# Antibody Fv mutations against a putative pre-16S rRNA nuclease

The target was a putative pre-16S rRNA nuclease from Candidatus Saccharibacteria.

Target sequence: MKQLERLMALDVGARRIGVAFGDNEVRLASPAKAVENDGQALAEICRLVVNHRIKTVVVGLPRNAEGLETKQSEYCRQFADDLGDAMSVNSIRDVEVVFQDESLTSVQAEAMLRRDKKHFKEQMLRDGTLDSQAAVVILTDYLGGVK

Starting Fv, with each chain numbered sequentially: VH: EVQLQQSGPELVKPGASVKMSCKASGYTSAIIYIHWVKQKPGQGLEWIGYIILEEGYAKYNEKFKGKATLTSDKSSSTAYMELSSLTSEDSAVYYCARLNSPNYWGQGTLVTVSA VL: DIVMTQSPATLSVTPGDRVSLSCRASQSIEGFLHWYRQKSHESPRLLIKYARLLESGIPSRFSGSGSGSDFTLSINSVEPEDVGVYYCQNAYSATITFGSGTKLEIK

Modelled complex:
Amino acid sequence: MKQLERLMALDVGARRIGVAFGDNEVRLASPAKAVENDGQALAEICRLVVNHRIKTVVVGLPRNAEGLETKQSEYCRQFADDLGDAMSVNSIRDVEVVFQDESLTSVQAEAMLRRDKKHFKEQMLRDGTLDSQAAVVILTDYLGGVK
Amino acid sequence: EVQLQQSGPELVKPGASVKMSCKASGYTSAIIYIHWVKQKPGQGLEWIGYIILEEGYAKYNEKFKGKATLTSDKSSSTAYMELSSLTSEDSAVYYCARLNSPNYWGQGTLVTVSA
Amino acid sequence: DIVMTQSPATLSVTPGDRVSLSCRASQSIEGFLHWYRQKSHESPRLLIKYARLLESGIPSRFSGSGSGSDFTLSINSVEPEDVGVYYCQNAYSATITFGSGTKLEIK
């Protein structure tokens, strides 16, 4: 019998980190308010992990058209290492950090959806989730691969 | 092998401006935060702000808004800080630094404001 | 802004002494505190990140403890090379603040 596990996906950007939540039972990803990537990013993400009882943090790992890691991928890997350190020293245990390769096609499809849906865009601006749509794609892809 | 190399010392007159540089090398990341820190002789450390080299986006300590201006040149991996309307209170060593992992500091740029 | 208060301002010790340096934040910063040492005429050097994680290349005689608002840097057996000024840094908030420093001297 598989235990219910809650997941959080991160789309790590220079100014903002997109956030999405989901679980292994319903397997749907929902956007959350993005986190400012400043001096508080790791502290805020640790609070989200605790408050949402997250078991797995999924960090998006971008790849170029040739399927190779980029300088942005290295930044994401360094961010994940820092997050692991921050969780460890704040007594956040039994939380796994994993990567999900970002497909260029998925990112392009998500960007087109946001552009074409004015009503959704206005709602996302009001609730602060506009910058989290890439994280929804990351988590959706991850959940689609987990059997 | 991350290195932050800062420009040399500056002797400037009150009321003038000065612009110093911080060249980053050995970075593998596409996103590089460069922080600036002031230290007056025999005194502690004051955070001025940071700039993201790739985007040129800067964030300032409120105390230094209007005094310091941060800019960058992505092609040369160089951050710049300009200090305006200099007074003797601006005489200090100014460091550029990466304050998160990895943590590295430049060697500092001495600014002396003298009539 | 989060004010970082360090004590004592100056600490004079004999090589081999065990010492403790205090840093207090004006509000909780959880475990998000860094410690630096600055030797005369040098740039600061990170010793301890996130209150207790020793930075690579730093001798094991250094250790850190605390969480919330009260933090301690300890040197188990002071060596002459440890002379310098020690700063704590708030790594919790968007506005970075440093303590006023503790100067460590050898008698």

All structures and binding effects here were predicted by computer, not measured in a lab.

## The CDR3 loops and their neighbours

Trial 1 changed light-chain Y to F at position 92, in CDR-L3, where the tyrosine lay against target A43 and hydrogen-bonded to target R47. Predicted affinity matched the starting design, which remained the running best. Phenylalanine kept the A43 contact without the hydrogen bond, suggesting that the hydroxyl added little.

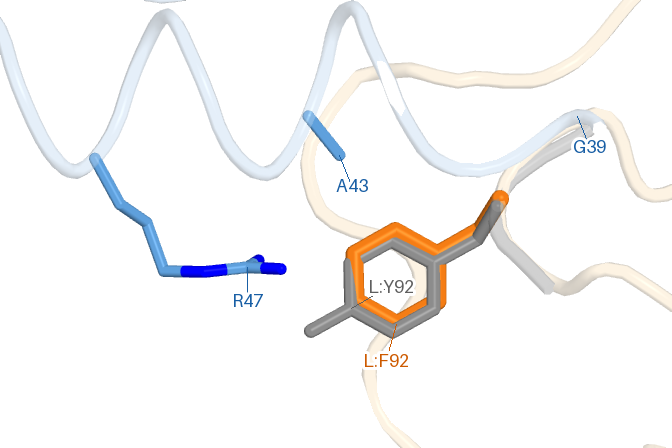
Light-chain Y to F at position 92 near target A43 and R47, with the old side chain gray, the new one orange and target residues blue. Throughout, dashed lines are the polar contacts of just the one model drawn; the text follows the consensus of the predictions, so the two can differ.

Trial 2 changed heavy-chain S to N at position 101, in CDR-H3, where the serine hydrogen-bonded to target D82. Binding looked likely to be comparable, and the mutation was not kept. Asparagine only grazed target Q78 and D82, so the serine's bond was apparently dispensable too.

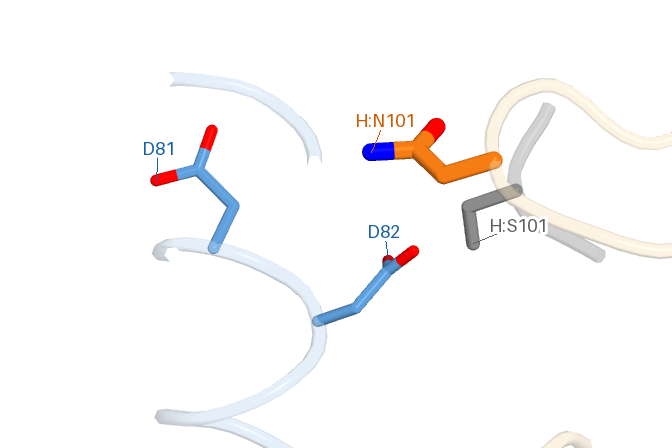
Heavy-chain S to N at position 101, beside target D81 and D82.

Trial 3 combined that mutation with heavy-chain Y to D at position 50, heavy-chain E to D at position 54 and light-chain E to L at position 30. Heavy-chain Y50 had brushed target N37 and D38, heavy-chain E54 had no consistent partner, and light-chain E30 formed a salt bridge with target R47. The set improved predicted binding and became the running best.

Neither new aspartate held a lasting target contact, heavy-chain N101 rested against target D82, and light-chain L30 just reached target N90. Heavy-chain Y33 gained a hydrogen bond to target N37, while heavy-chain K59 lost its salt bridge with target D38. No single mutation can take the credit, but the design evidently could do without the bridges to target R47 and D38.

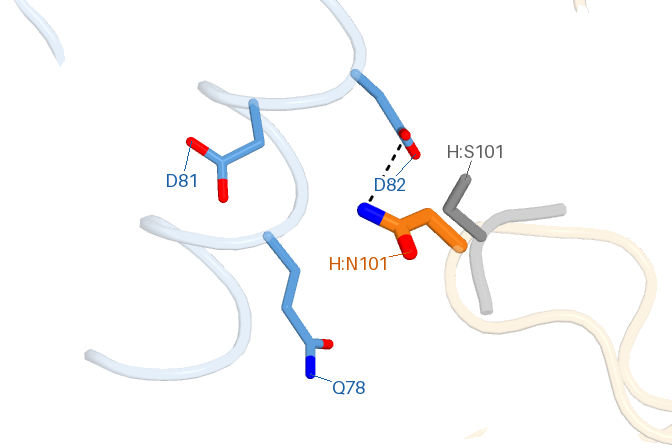
Heavy-chain S to N at position 101, with target Q78, D81 and D82.

## CDR-L2 and the surrounding loops

Trial 4 changed heavy-chain S to D at position 29 and K to S at position 59, plus light-chain F to L at position 32 and R to P at position 52. Heavy-chain S29 had contacted target Y75, and heavy-chain K59 had skimmed target N37 and D38. Light-chain F32 covered target L42, A43 and A86, while light-chain R52 lay along target V89 and hydrogen-bonded to the backbone of S88 and V89.

Together these were a large predicted loss for binding and were dropped. The model could not place the variant reliably. Losing the aromatic ring or the arginine's hydrogen bonds could have contributed, but the effects could not be separated.

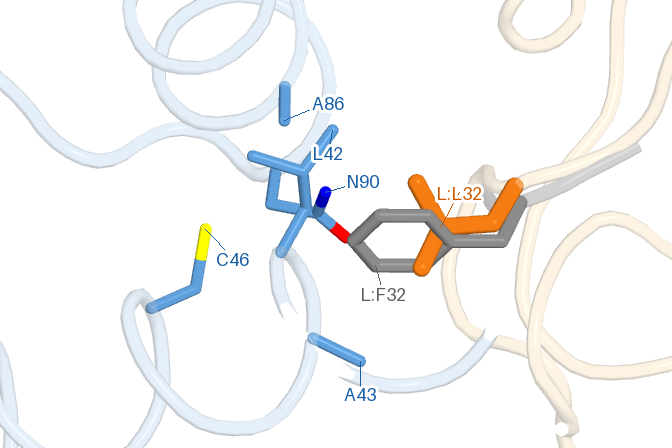
Light-chain F to L at position 32, laid onto the earlier design's pose near target L42, A43 and A86.

Trial 5 changed light-chain Y to R at position 50, in CDR-L2, where the ring sat against target L42, D85, A86 and V89. According to the model, this likely weakened binding sharply, so it was discarded. No dependable binding mode emerged. Arginine might seem a good partner for target D85, but the patch was mostly nonpolar and probably suited a flat ring better than a flexible, charged side chain.

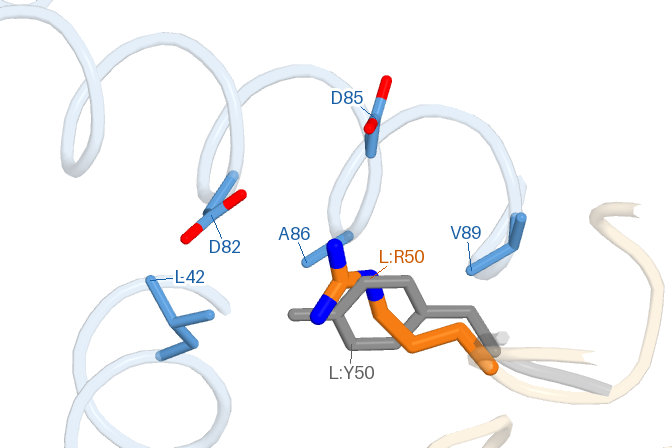
Light-chain Y to R at position 50, among target L42, D85, A86 and V89.

Trial 6 changed light-chain A to Y at position 94, a CDR-L3 residue only lightly touching target D38, G39 and Q40. Predicted affinity decreased relative to the running best, which stayed in place. The tyrosine did pack against target D38, but covering a carboxylate with a bulky ring may have cost more in lost hydration than it returned.

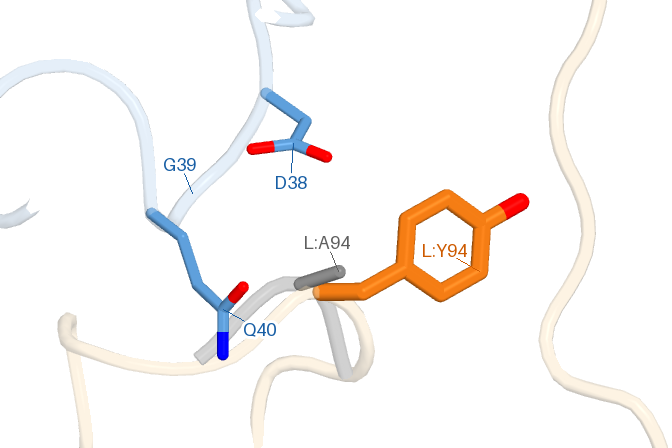
Light-chain A to Y at position 94, next to target D38, G39 and Q40.

Trial 7 changed heavy-chain A to I at position 30, N to D at position 101 and P to T at position 102, plus light-chain L to F at position 53. Heavy-chain A30 had contacted target K71 and Q72, with a backbone-to-backbone hydrogen bond to K71. Heavy-chain N101 met target D82, heavy-chain P102 grazed target Q78, and light-chain L53 leaned on target D85 and V89.

Binding was expected to be much poorer, and none of these was kept. The complex was too uncertain for its contacts to be read. Repulsion between heavy-chain D101 and target D82 was one possibility, and crowding by the larger side chains was another.

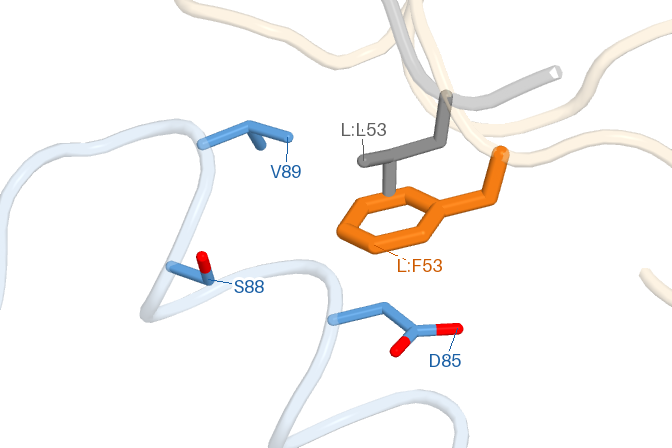
Light-chain L to F at position 53, near target D85, S88 and V89.

Trial 8 changed only light-chain L to D at position 53, again replacing the leucine against target D85 and V89. This badly impaired predicted binding and was rejected. The aspartate landed close to target D85, and heavy-chain S29 lost its contact with target Y75. The likely problem was putting two negative charges together while removing nonpolar cover from target V89.

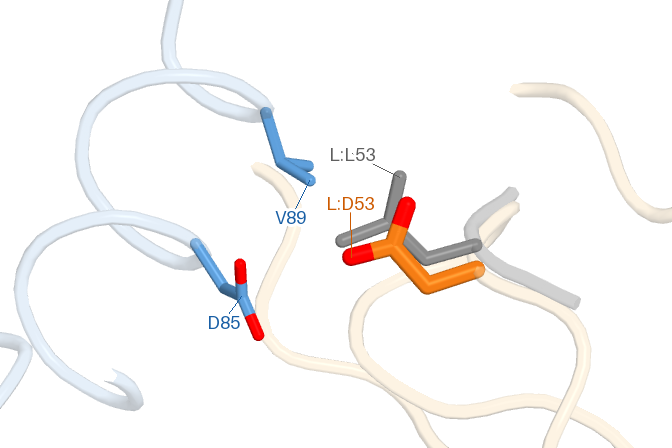
Light-chain L to D at position 53, beside target D85 and V89.

Trial 9 changed light-chain Y to N at position 50, returning to the ring over target L42, D85, A86 and V89. This was a large loss for modelled binding and was set aside, with no trustworthy arrangement of the complex. Since both a long charged residue and a short neutral one fared badly here, tyrosine's broad aromatic surface was probably what mattered.

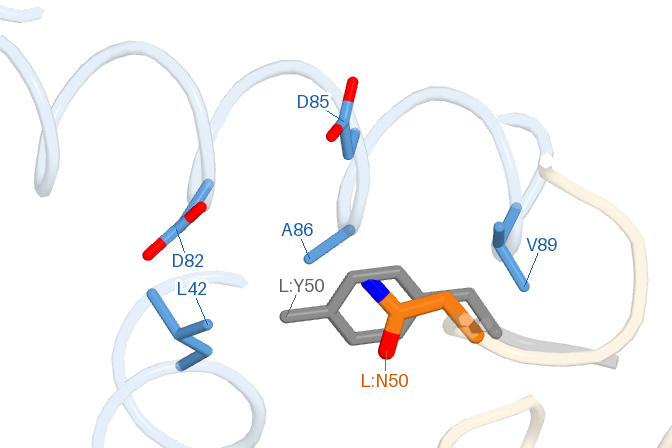
Light-chain Y to N at position 50, facing target L42, D85, A86 and V89.

## CDR-H1, CDR-H2 and the light-chain contacts

Trial 10 changed heavy-chain A to G at position 30, the CDR-H1 residue that touched target K71 and Q72 and bonded to the K71 backbone. The model indicated that this likely enhanced binding, making it the running best. Glycine kept the backbone hydrogen bond but gave up the packing. Heavy-chain Y33 gained contact with target A14, while heavy-chain S29 moved off target Y75. Removing the methyl group may have let the loop settle more comfortably.

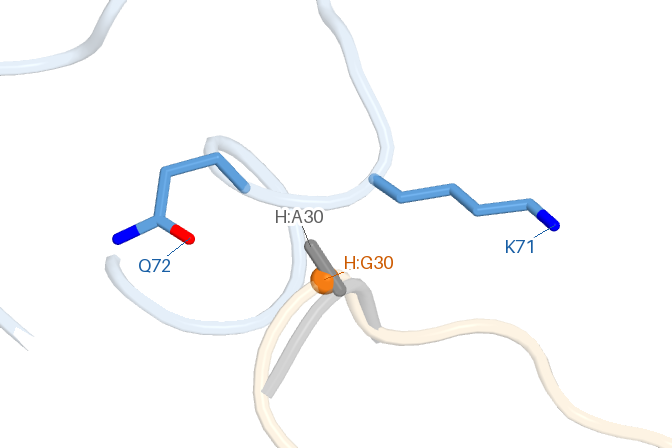
Heavy-chain A to G at position 30, next to target K71 and Q72.

Trial 11 changed light-chain R to N at position 52, where the arginine lay along target V89 and hydrogen-bonded to its backbone. Computed affinity fell far below the running best, and arginine was retained. The variant had no reliable placement. Asparagine was probably too short to both cover the valine and reach the backbone, and it lacked the positive charge that suits exposed carbonyls near a helix end.

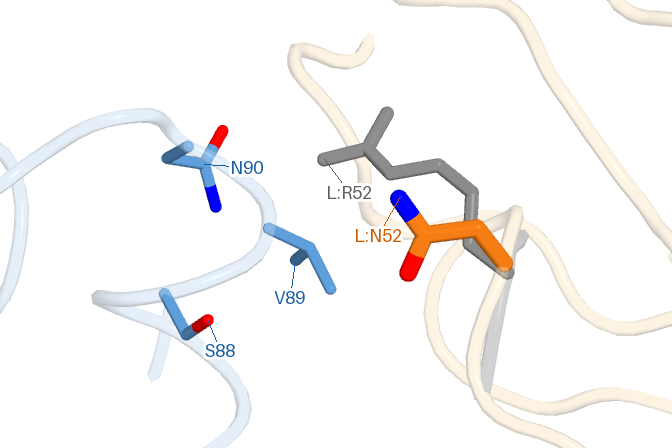
Light-chain R to N at position 52, near target S88, V89 and N90.

Trial 12 changed heavy-chain Y to M at position 57, in CDR-H2, where the ring rested on target R15. Binding was likely to be far poorer, so the mutation was dropped. The packing gave way to a backbone hydrogen bond with target R15, and light-chain R52 switched its backbone partner from target V89 to S88. Aromatic rings stack well against arginine, and the new bond apparently could not make up for losing that.

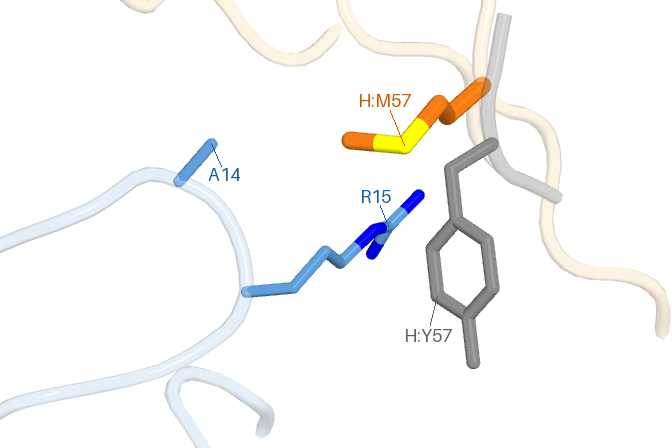
Heavy-chain Y to M at position 57, with target A14 and R15.

Trial 13 changed heavy-chain G to N at position 30 and I to R at position 52, plus light-chain F to N at position 32 and L to Y at position 53. Heavy-chain G30 had bonded to the target K71 backbone, and heavy-chain I52 contacted target A14. Light-chain F32 covered target L42, A43 and A86, and light-chain L53 met target D85 and V89.

The combination severely impaired predicted binding and was not kept. No credible complex was found. Several nonpolar contacts were disturbed at once, and the new arginine may have been repelled by target R15, but no one mutation could be blamed.

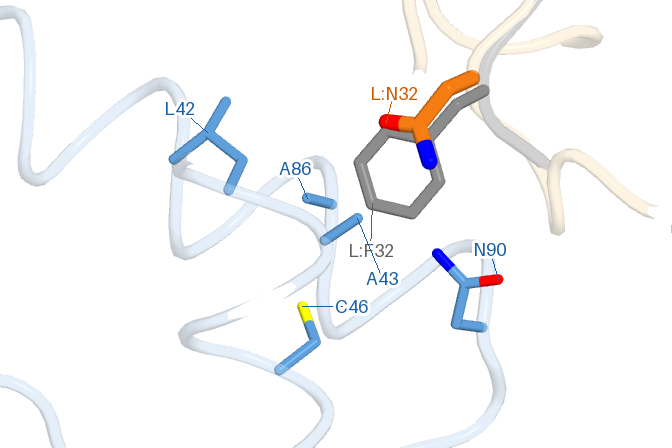
Light-chain F to N at position 32, laid onto the earlier design's pose beside target L42, A43 and A86.

## CDR-H1 and CDR-L3

Trial 14 changed heavy-chain Y to Q at position 33. The tyrosine had packed against target A14 and Y75 and hydrogen-bonded to target N37 and the A14 backbone. The mutation was a predicted gain for binding and became the running best.

Glutamine kept only the bond to the target A14 backbone, but its neighbours rearranged. Heavy-chain I32 took over packing against target A14 and Y75 from heavy-chain I31, which also left target Q72, and heavy-chain S29 met target E74. The slimmer side chain plausibly made room for a better-fitting loop.

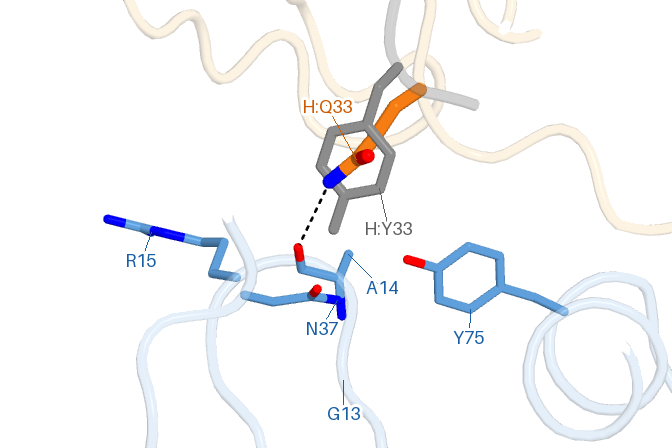
Heavy-chain Y to Q at position 33, among target A14, R15, N37 and Y75.

Trial 15 changed light-chain S to T at position 93, on the fringe of target G39 and Q40. By the model's estimate this likely had no effect on binding, so serine stayed. Threonine touched the same residues just as faintly, suggesting that its extra methyl had little to engage.

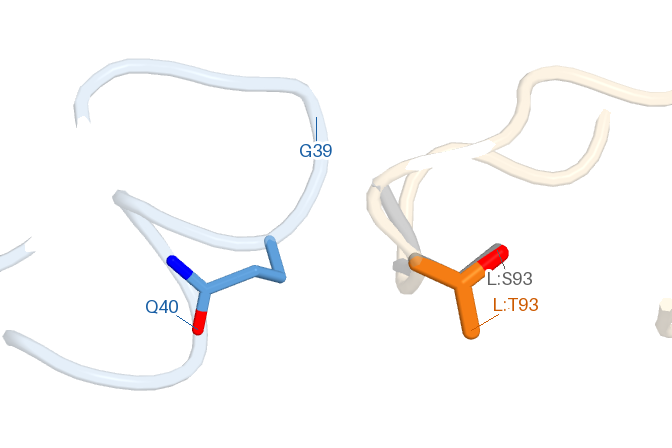
Light-chain S to T at position 93, near target G39 and Q40.

## What the target wants from a binder

The best design overall came from trial 14, with a confidently modelled interface and far better predicted binding than the start. It carried heavy-chain A to G at position 30, Y to Q at 33, Y to D at 50, E to D at 54 and S to N at 101, plus light-chain E to L at 30.

Final sequence: VH: EVQLQQSGPELVKPGASVKMSCKASGYTSGIIQIHWVKQKPGQGLEWIGDIILDEGYAKYNEKFKGKATLTSDKSSSTAYMELSSLTSEDSAVYYCARLNNPNYWGQGTLVTVSA VL: DIVMTQSPATLSVTPGDRVSLSCRASQSILGFLHWYRQKSHESPRLLIKYARLLESGIPSRFSGSGSGSDFTLSINSVEPEDVGVYYCQNAYSATITFGSGTKLEIK

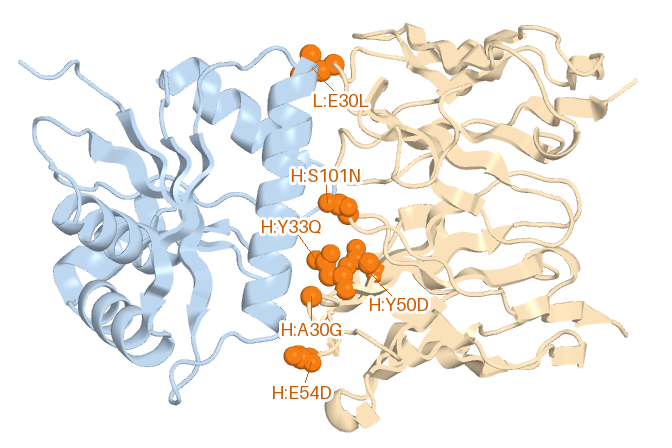
The whole final complex, with the target pale blue, the binder pale orange and side chains that differ from the start as orange spheres.

On the light chain, the predictions favored a tight cover over the target helix bearing D85, A86 and V89: an aromatic Y50, a long, positive R52 reaching the backbone, and a nonpolar L53. Light-chain F32 covered target L42, A43 and A86, though it was never varied alone. Light-chain K49 paired with target D85 but went untested.

On the heavy chain, they favored an aromatic Y57 against target R15, a tiny G30 bonding to the target K71 backbone, and a slim, polar Q33 bonding to the target A14 backbone, with neighbouring I32 packed against target A14 and Y75. Heavy-chain D54 ended up in a salt bridge with target K71, although its own contribution was never isolated.

The predictions argued against giving up the rings at light-chain 50 or heavy-chain 57, shortening light-chain R52, placing an acid beside target D85, or adding a bulky ring at light-chain 94. Conservative swaps at light-chain 92 and 93 and heavy-chain 101 made little modelled difference.